# Shaping a minibinder against Chryseolinea hemoglobin

A methionine stands out on this patch of hemoglobin from Chryseolinea, followed in the chain by a tyrosine, a phenylalanine and a histidine. The starting binder, a 65-residue miniprotein with three helices, lies across this stretch and a neighboring nonpolar surface.

Target sequence, possibly one domain of the protein: MKVNVFSRIPMENKHAYEILAEVVPHMKERPGMYFHPVNFNNLRLYMEGFITGLAWGPGEEGNREISRWLGKKVQRGSNVIWTAHVLALANDDEQKAWDLLFHYLEEFLKEKGNPPSKE

Starting binder: SLFEFLARMPPSFREQAQDMLVQAVRNMKANGEPPTRRELEAARAAARELFDSEEEIRRFERLLQ

This is the structural model for those sequences.
């Protein structure tokens, strides 16, 4: 029996987070299996769509959760989807945006699995 | 690998896993990134786990070629 890293997540969203956490490292290692051609725009569009397509519970959606989290993380209010925010943080440098996208997504998932005791 | 992960997906994500399997092979071909022998074996194993019919499996095998 494997330990469930997302044990504190409501049951209806647990599968979505588990799937996302397992896919992200594979996509980082081998992006050409997920989209074509390999570039930041296709990475962001694929990731946004993949997250949207996961089975989220009522009133919860992964892209919205990540967007809210990122705005707090970088102390910058956000009315844009997190992937657009990442590109802005990278100053439109697509290689930097690529690296930041995975960095923040991995950090978000880590925090969801081990939430801080006090914000 | 992606193929091994797809083979383990829960039943509620079965259709999504099937679509990802097919699209992964298409993307690898389009990107000029041929699968390794190990990846081919994993892809065949995943197809047997995910598809319900021999017709679907044979169609996938043709895609791998």
């Amino acid at each position: 029996m494997k330990v469930n890293v997302f044990s504190r997540i409501p049951m209806e969203n647990k599968h979505a987070y588990e799937i996302l956490a397992e896919v992200v490292p594979h996509m980082k290692e081998r992006p050409g299996m997920y989209f074509h051609p390999v570039n930041f725009n296709n990475l962001r569009l694929y990731m946004e769509g993949f997250i949207t397509g996961l089975a989220w519970g009522p009133g919860e959606e992964g892209n919205r959760e990540i967007s809210r989290w990122l705005g707090k993380k970088v102390q910058r209010g956000s009315n844009v989807i997190w992937t657009a925010h990442v590109l802005a943080l990278a100053n439109d440098d697509e290689q930097k945006a690529w690296d930041l996208l995975f960095h923040y997504l991995e950090e978000f998932l880590k925090e969801k699995g081990n939430p801080p005791s006090k914000e | 690998s992606l193929f091994e992960f797809l083979a383990r997906m829960p039943p509620s994500f079965r259709e999504q896993a099937q679509d990802m399997l097919v699209q992964a092979v298409r993307n690898m071909k389009a990107n000029g990134e041929p699968p390794t022998r190990r990846e081919l074996e994993a892809a065949r194993a995943a197809a047997r786990e995910l598809f319900d019919s021999e017709e679907e499996i044979r169609r996938f095998e043709r895609l791998l070629q």

All structures here are computer models, and the effects on binding are predictions drawn from them, not measurements. Each design makes replacements in the parent, the best binder so far, and is compared with it. Target residues are labelled as such; all others belong to the binder.

## Helix 2 and its neighbors

Q: In helix 2, M28 rests on target M33, while N31 hydrogen-bonds to target H36 and the backbone of target G32 and F35. What does M28L+N31T do?

A: The modelled interface deteriorates, and the starting binder remains the parent. No reliable bound arrangement emerges. Threonine may be too short to reproduce the asparagine's hydrogen bonds, though the leucine could also contribute.

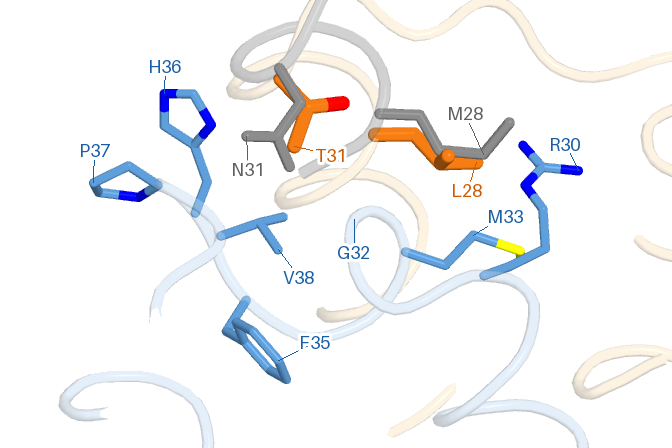
N31T and M28L near target G32, M33, F35 and H36, with old side chains gray, new ones orange and target residues blue. Each close-up shows one of several predicted models, with close polar atoms joined by dashes; the text goes by what most predictions agree on, which may be fewer bonds.

Q: Q16, earlier in helix 2, hydrogen-bonds to the backbone of target G53, and M28 contacts target M33. How does Q16I+M28F fare?

A: It is predicted to diminish binding and is set aside. The binder's placement is uncertain. Isoleucine cannot make a side-chain hydrogen bond, and a rigid ring may fit poorly where methionine can bend, but neither effect is isolated.

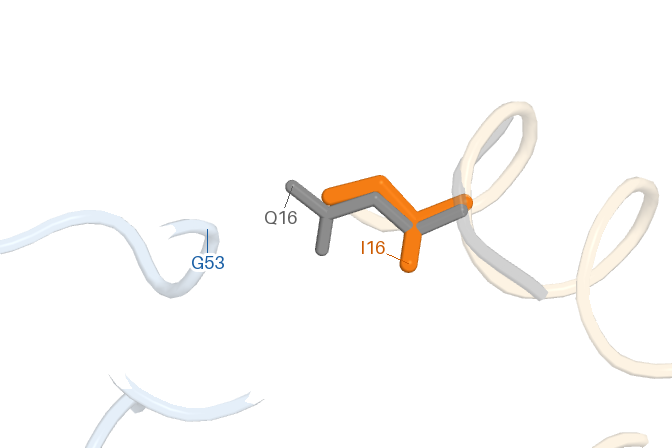
Q16I beside target G53, overlaid on the parent's pose.

Q: S1 grazes target H26, F5 in helix 1 lies against target I19, E22 and V23, and A24 in helix 2 meets target M33. What follows from S1G+F5M+A24M?

A: Predicted binding is about the same, so the parent stays. G1 has no lasting contact, M5 keeps target E22 and V23 but loses I19, and M24 leans on target Y34 instead. Flexible, nonpolar methionine seems acceptable at both positions, although gains and losses could cancel.

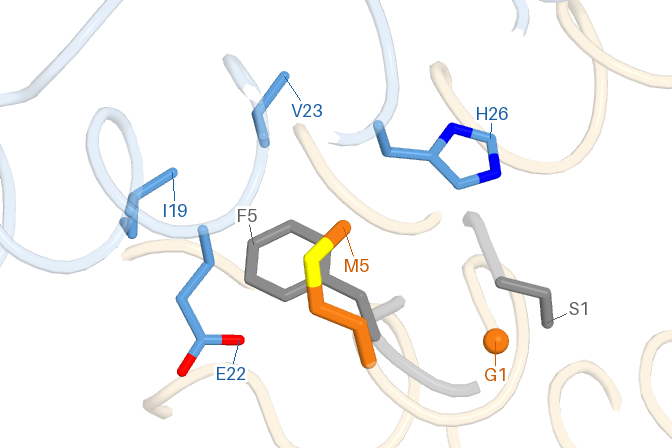
F5M and S1G with target I19, E22, V23 and H26.

Q: N27 in helix 2 nestles against target M33, Y34 and F35, hydrogen-bonding to the backbone of the first two. With F5 covering target I19, E22 and V23, what does F5N+N27F bring?

A: The modelled interface deteriorates, and the design is dropped. It has no dependable pose. Putting an amide on a largely nonpolar patch and a ring against backbone polar groups plausibly mismatches both sites.

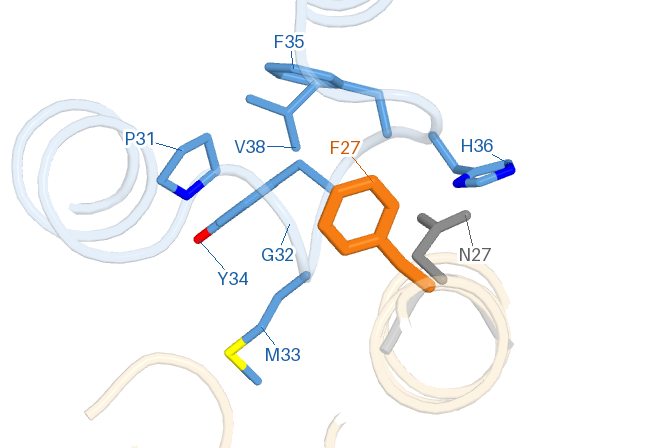
N27F superimposed on the parent's pose, near target M33, Y34 and F35.

Q: M9, in the loop after helix 1, only brushes target I19, and Q16 bonds to the backbone of target G53. What happens with M9Y+Q16T?

A: The modelled interface holds roughly level, and the parent is retained. Y9 settles against target I19, while T16 makes no persistent contact. Either the Q16 hydrogen bond matters little or the added packing offsets its loss.

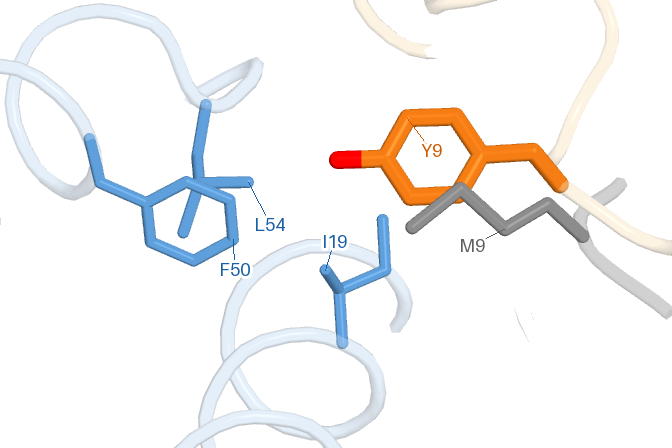
M9Y with target I19, F50 and L54.

Q: A24 touches target M33, N31 bonds to target G32, F35 and H36, and P34, in the loop after helix 2, skims target R30. What is the effect of A24Y+N31I+P34E?

A: These replacements are predicted to diminish binding and are not kept. The binder cannot be placed with confidence. Losing the N31 amide is again a plausible cause, and tyrosine may also crowd position 24.

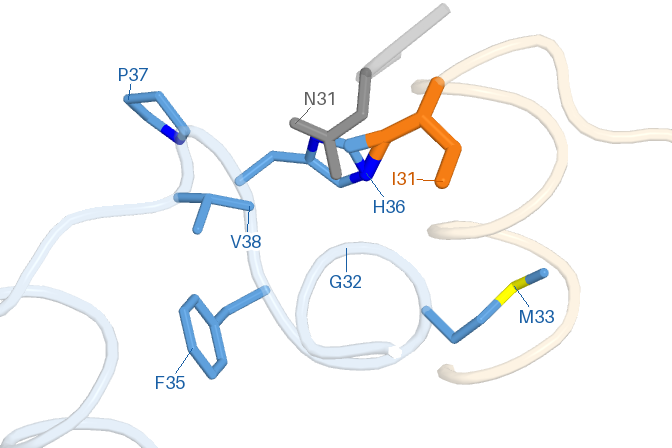
N31I among target G32, M33, F35 and H36.

## The loops, the chain ends and target R30

Q: F13 in the first loop sits among target H15, I19, L54 and A55, whereas P35 in the second has no regular partner on the target. What comes of F13Y+P35L?

A: The modelled interface improves greatly, and this design becomes the parent. Y13 still presses on target I19 and L54 and now hydrogen-bonds to the backbone of target A55. L35 just reaches target M33. Tyrosine probably suits this spot by keeping a ring on nonpolar side chains while offering a hydroxyl to the backbone. Removing the proline may also relax the second loop, so the credit belongs to the pair.

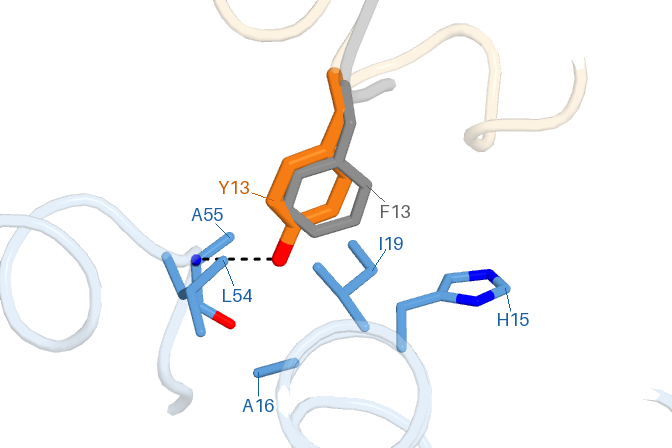
F13Y with target H15, I19, L54 and A55.

Q: F3 in helix 1 contacts target M33, and E39 in helix 3 forms a salt bridge with target R30. Where does F3W+E39L lead?

A: It is predicted to diminish binding sharply, leaving the parent in place. W3 still meets target M33, but L39 hardly reaches target R30. The lost charge pairing is the likelier cause, although the larger tryptophan may carry its own cost.

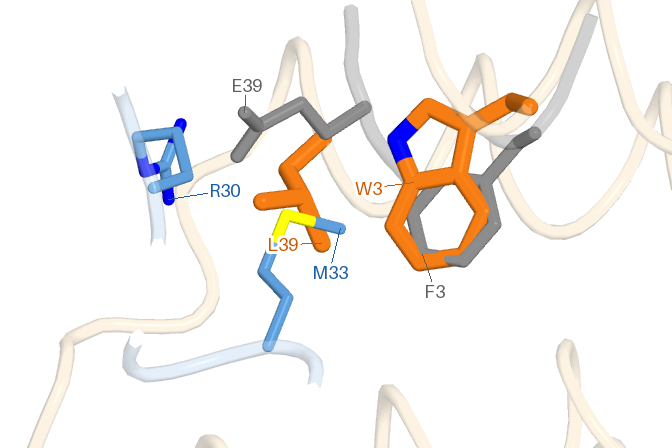
E39L and F3W with target R30 and M33.

Q: S1 lightly touches target H26, while L21 in helix 2 and the terminal Q65 have no sustained target contact. What does S1D+L21A+Q65R change?

A: The combination is predicted to boost binding, and all three replacements pass into the new parent. None of the new residues holds on to the target, and F3 loses its contact with target M33. The contacts do not explain the gain.

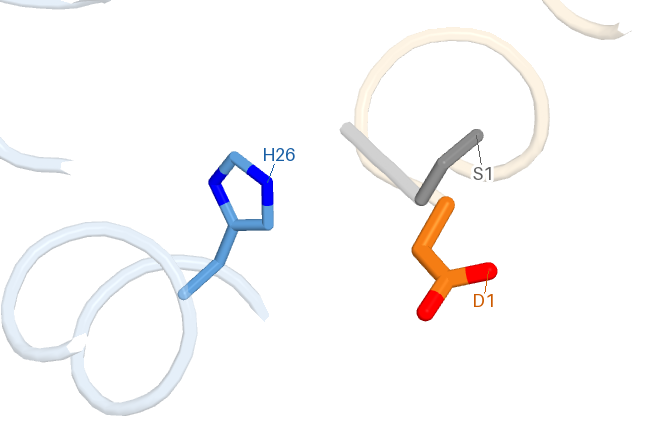
S1D and target H26.

Q: A30, near the end of helix 2, lies against target H36, and P34 is at the fringe of target R30. How does A30L+P34R compare?

A: The modelled interface improves, making this the parent. L30 keeps the contact with target H36, and R34 hydrogen-bonds through its backbone to target R30. Nearby, M28 gains a backbone-to-backbone hydrogen bond with target G32, while E33 loses its salt bridge to target R30. Leucine may cover the histidine more fully, and replacing proline may let the loop settle closer.

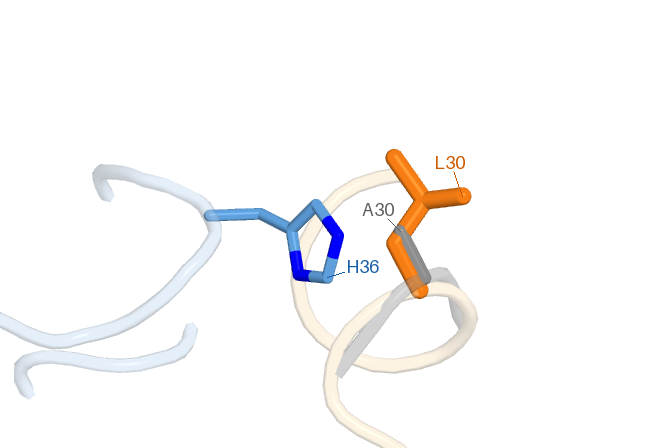
A30L beside target H36.

## Target G32 to H36 and the patch around target I19

Q: A24 and M28 both contact target M33. M28 also lies against target R30 and shares a backbone hydrogen bond with target G32, while loop residue T36 grazes target R30. What about A24K+M28I+T36P?

A: The modelled interface deteriorates severely, and the parent stands. No trustworthy pose is found. Lysine may bring charge against the target methionine, branched isoleucine may fit the helix poorly, and proline may constrain the loop.

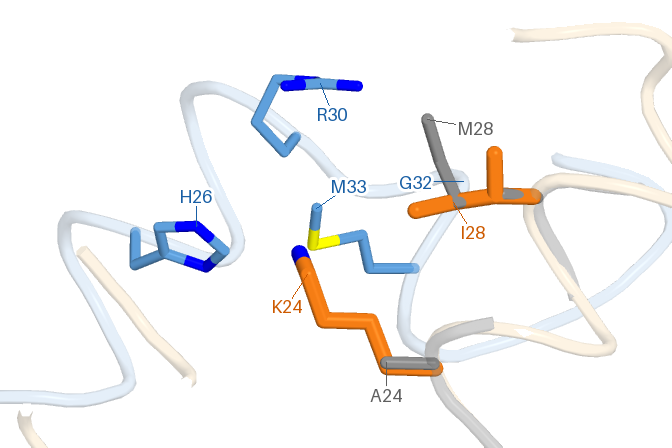
M28I and A24K laid onto the parent's pose, with target H26, R30, G32 and M33.

Q: F5 covers target I19, E22 and V23, E33 now only skims target R30 and G32, and the R34 backbone bonds to target R30. What results from F5D+E33D+R34L?

A: This set is predicted to diminish binding greatly and is discarded. D5 puts a negative charge close to target E22, D33 has no stable contact, and M28 loses its bond to target G32. L34 preserves the backbone bond to target R30, which therefore does not require arginine. Trading nonpolar packing for repulsion at position 5 is a likely cause.

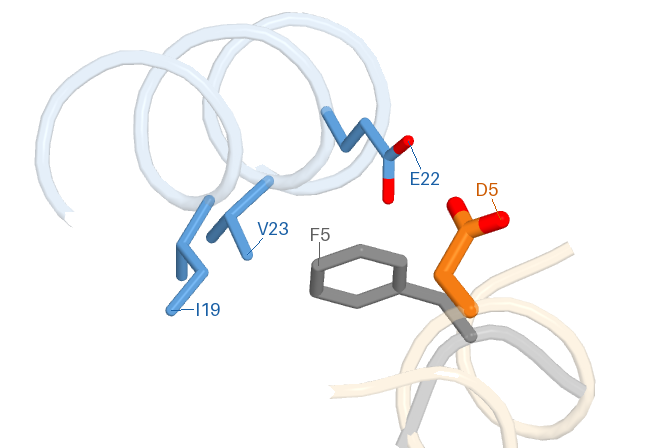
F5D with target I19, E22 and V23.

Q: Y13 rests on target I19 and L54 and bonds to target A55, while N31 bonds to target G32, F35 and H36. How does Y13R+N31D turn out?

A: The modelled interface deteriorates markedly, so neither replacement is kept. The bound arrangement is too uncertain to read. Arginine probably substitutes poorly for the ring. Aspartate has nearly the shape of asparagine, but its charged side chain cannot donate hydrogen bonds to backbone carbonyls, which may matter here.

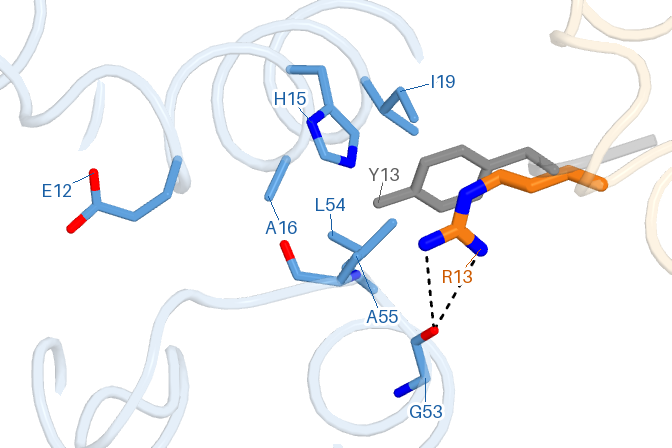
Y13R near target H15, I19, L54 and A55.

Q: L2 in helix 1 contacts target H26 and Y34, N27 bonds to the backbone of target M33 and Y34, and R34 bonds to target R30. What does L2K+N27I+R34V do?

A: It is predicted to diminish binding steeply, and the parent is unchanged. No convincing pose appears. Isoleucine removes the amide at position 27, and lysine puts a charge where leucine packed; either could unseat the binder, and valine's share is unknown.

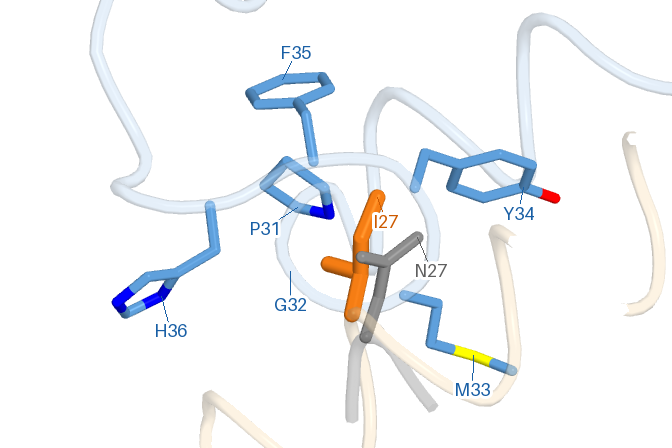
N27I beside target M33, Y34 and F35.

Q: Starting again from L2 on target H26 and Y34, and N27 on the backbone of target M33 and Y34, what happens with L2K+N27Q?

A: Here too the modelled interface deteriorates greatly, and the design is dropped with its placement unresolved. Glutamine keeps the amide, but its extra carbon may misalign the hydrogen bonds. Because this design and the previous one share L2K, the lysine could instead account for both results.

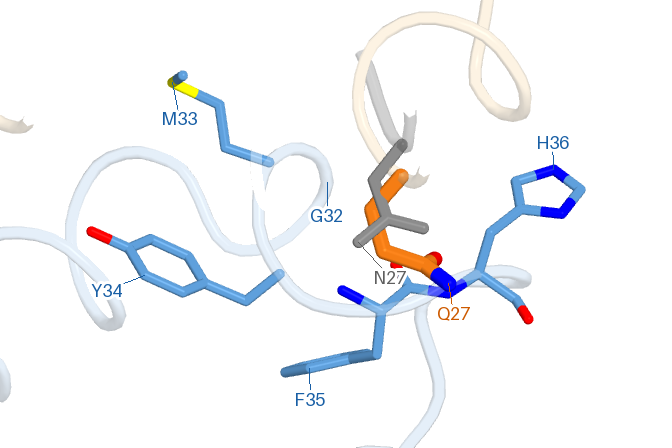
N27Q with target G32, M33, Y34, F35 and H36.

Q: In the current parent, M9 sits against target I19, and E33 has only glancing contact with target R30 and G32. What is the effect of M9Q+E33I?

A: The pair is predicted to diminish binding substantially and is not adopted. Q9 loses steady contact, while I33 remains marginal. Helix 1 contacts also shift: L2 leaves target H26, the D1 backbone bonds to that histidine, and F3 returns to target M33. Since tyrosine was tolerated at position 9, the loss of nonpolar cover on target I19 is a reasonable explanation.

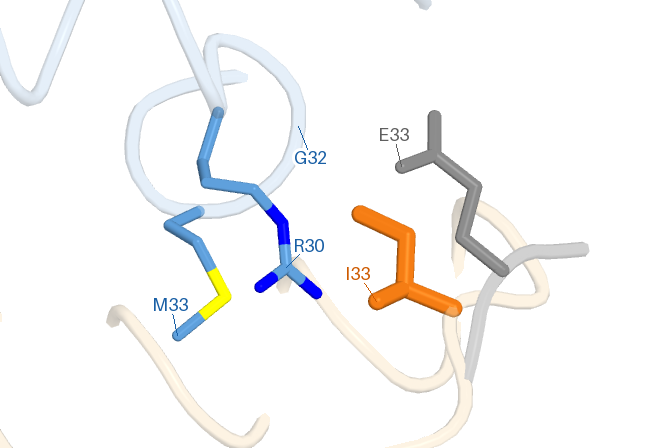
E33I near target R30, G32 and M33.

Q: E4 in helix 1 has no consistent target contact, whereas Y13 engages target I19, L54 and A55. How does E4A+Y13Q fare?

A: The modelled interface deteriorates strongly, and the parent is kept. Q13 merely brushes target I19, without the tyrosine's packing or hydrogen bond. P10 also leaves target H15, although E33 regains its salt bridge with target R30. A polar group without the ring appears insufficient at position 13, though an indirect effect of E4A is possible.

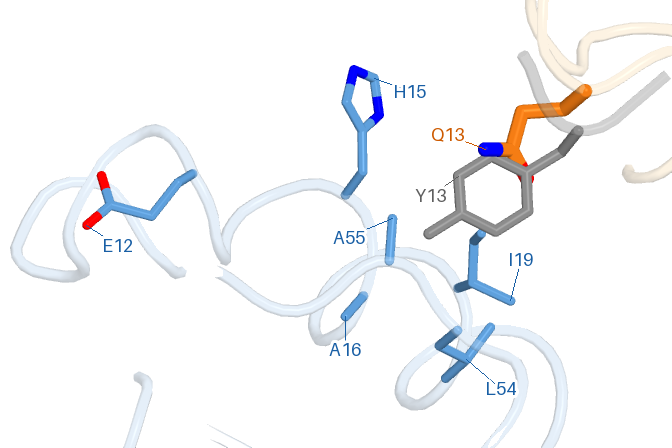
Y13Q with target H15, I19, L54 and A55.

## The whole interface

The best design overall carries S1D+F13Y+L21A+A30L+P34R+P35L+Q65R. Its interface is confidently modelled, and its predicted binding is far better than that of the starting binder.

Final binder: DLFEFLARMPPSYREQAQDMAVQAVRNMKLNGERLTRRELEAARAAARELFDSEEEIRRFERLLR

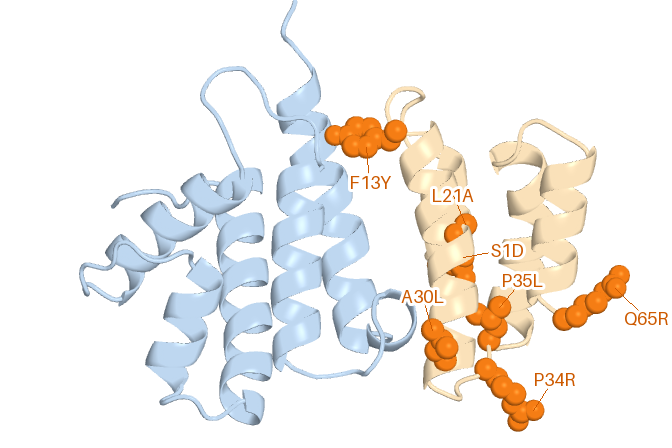
The final complex, with the target pale blue, the binder pale orange and side chains that differ from the start as orange spheres.

The predictions favor nonpolar cover around target I19, V23 and L54. That means phenylalanine or methionine at binder position 5, methionine or tyrosine at 9, and an aromatic ring at 13, preferably tyrosine, which also bonds to the backbone of target A55. L2 on target H26 and Y34, P10 on target H15, and M20 on target F50 extend this packing.

Along target G32 to H36, they favor asparagines at 27 and 31 to pair with the backbone, supported by A24 and M28 on target M33 and L30 on target H36. Target R30 appears best served by an acidic side chain at 39 and a backbone hydrogen bond from 34.

Every design combines replacements, so these preferences are inferences. Within that limit, the predictions argue against small polar or acidic residues at 5, glutamine at 9, lysine at 2 or 24, losing the ring at 13 or the charge at 39, and replacing N27, M28 or N31, even with close chemical relatives.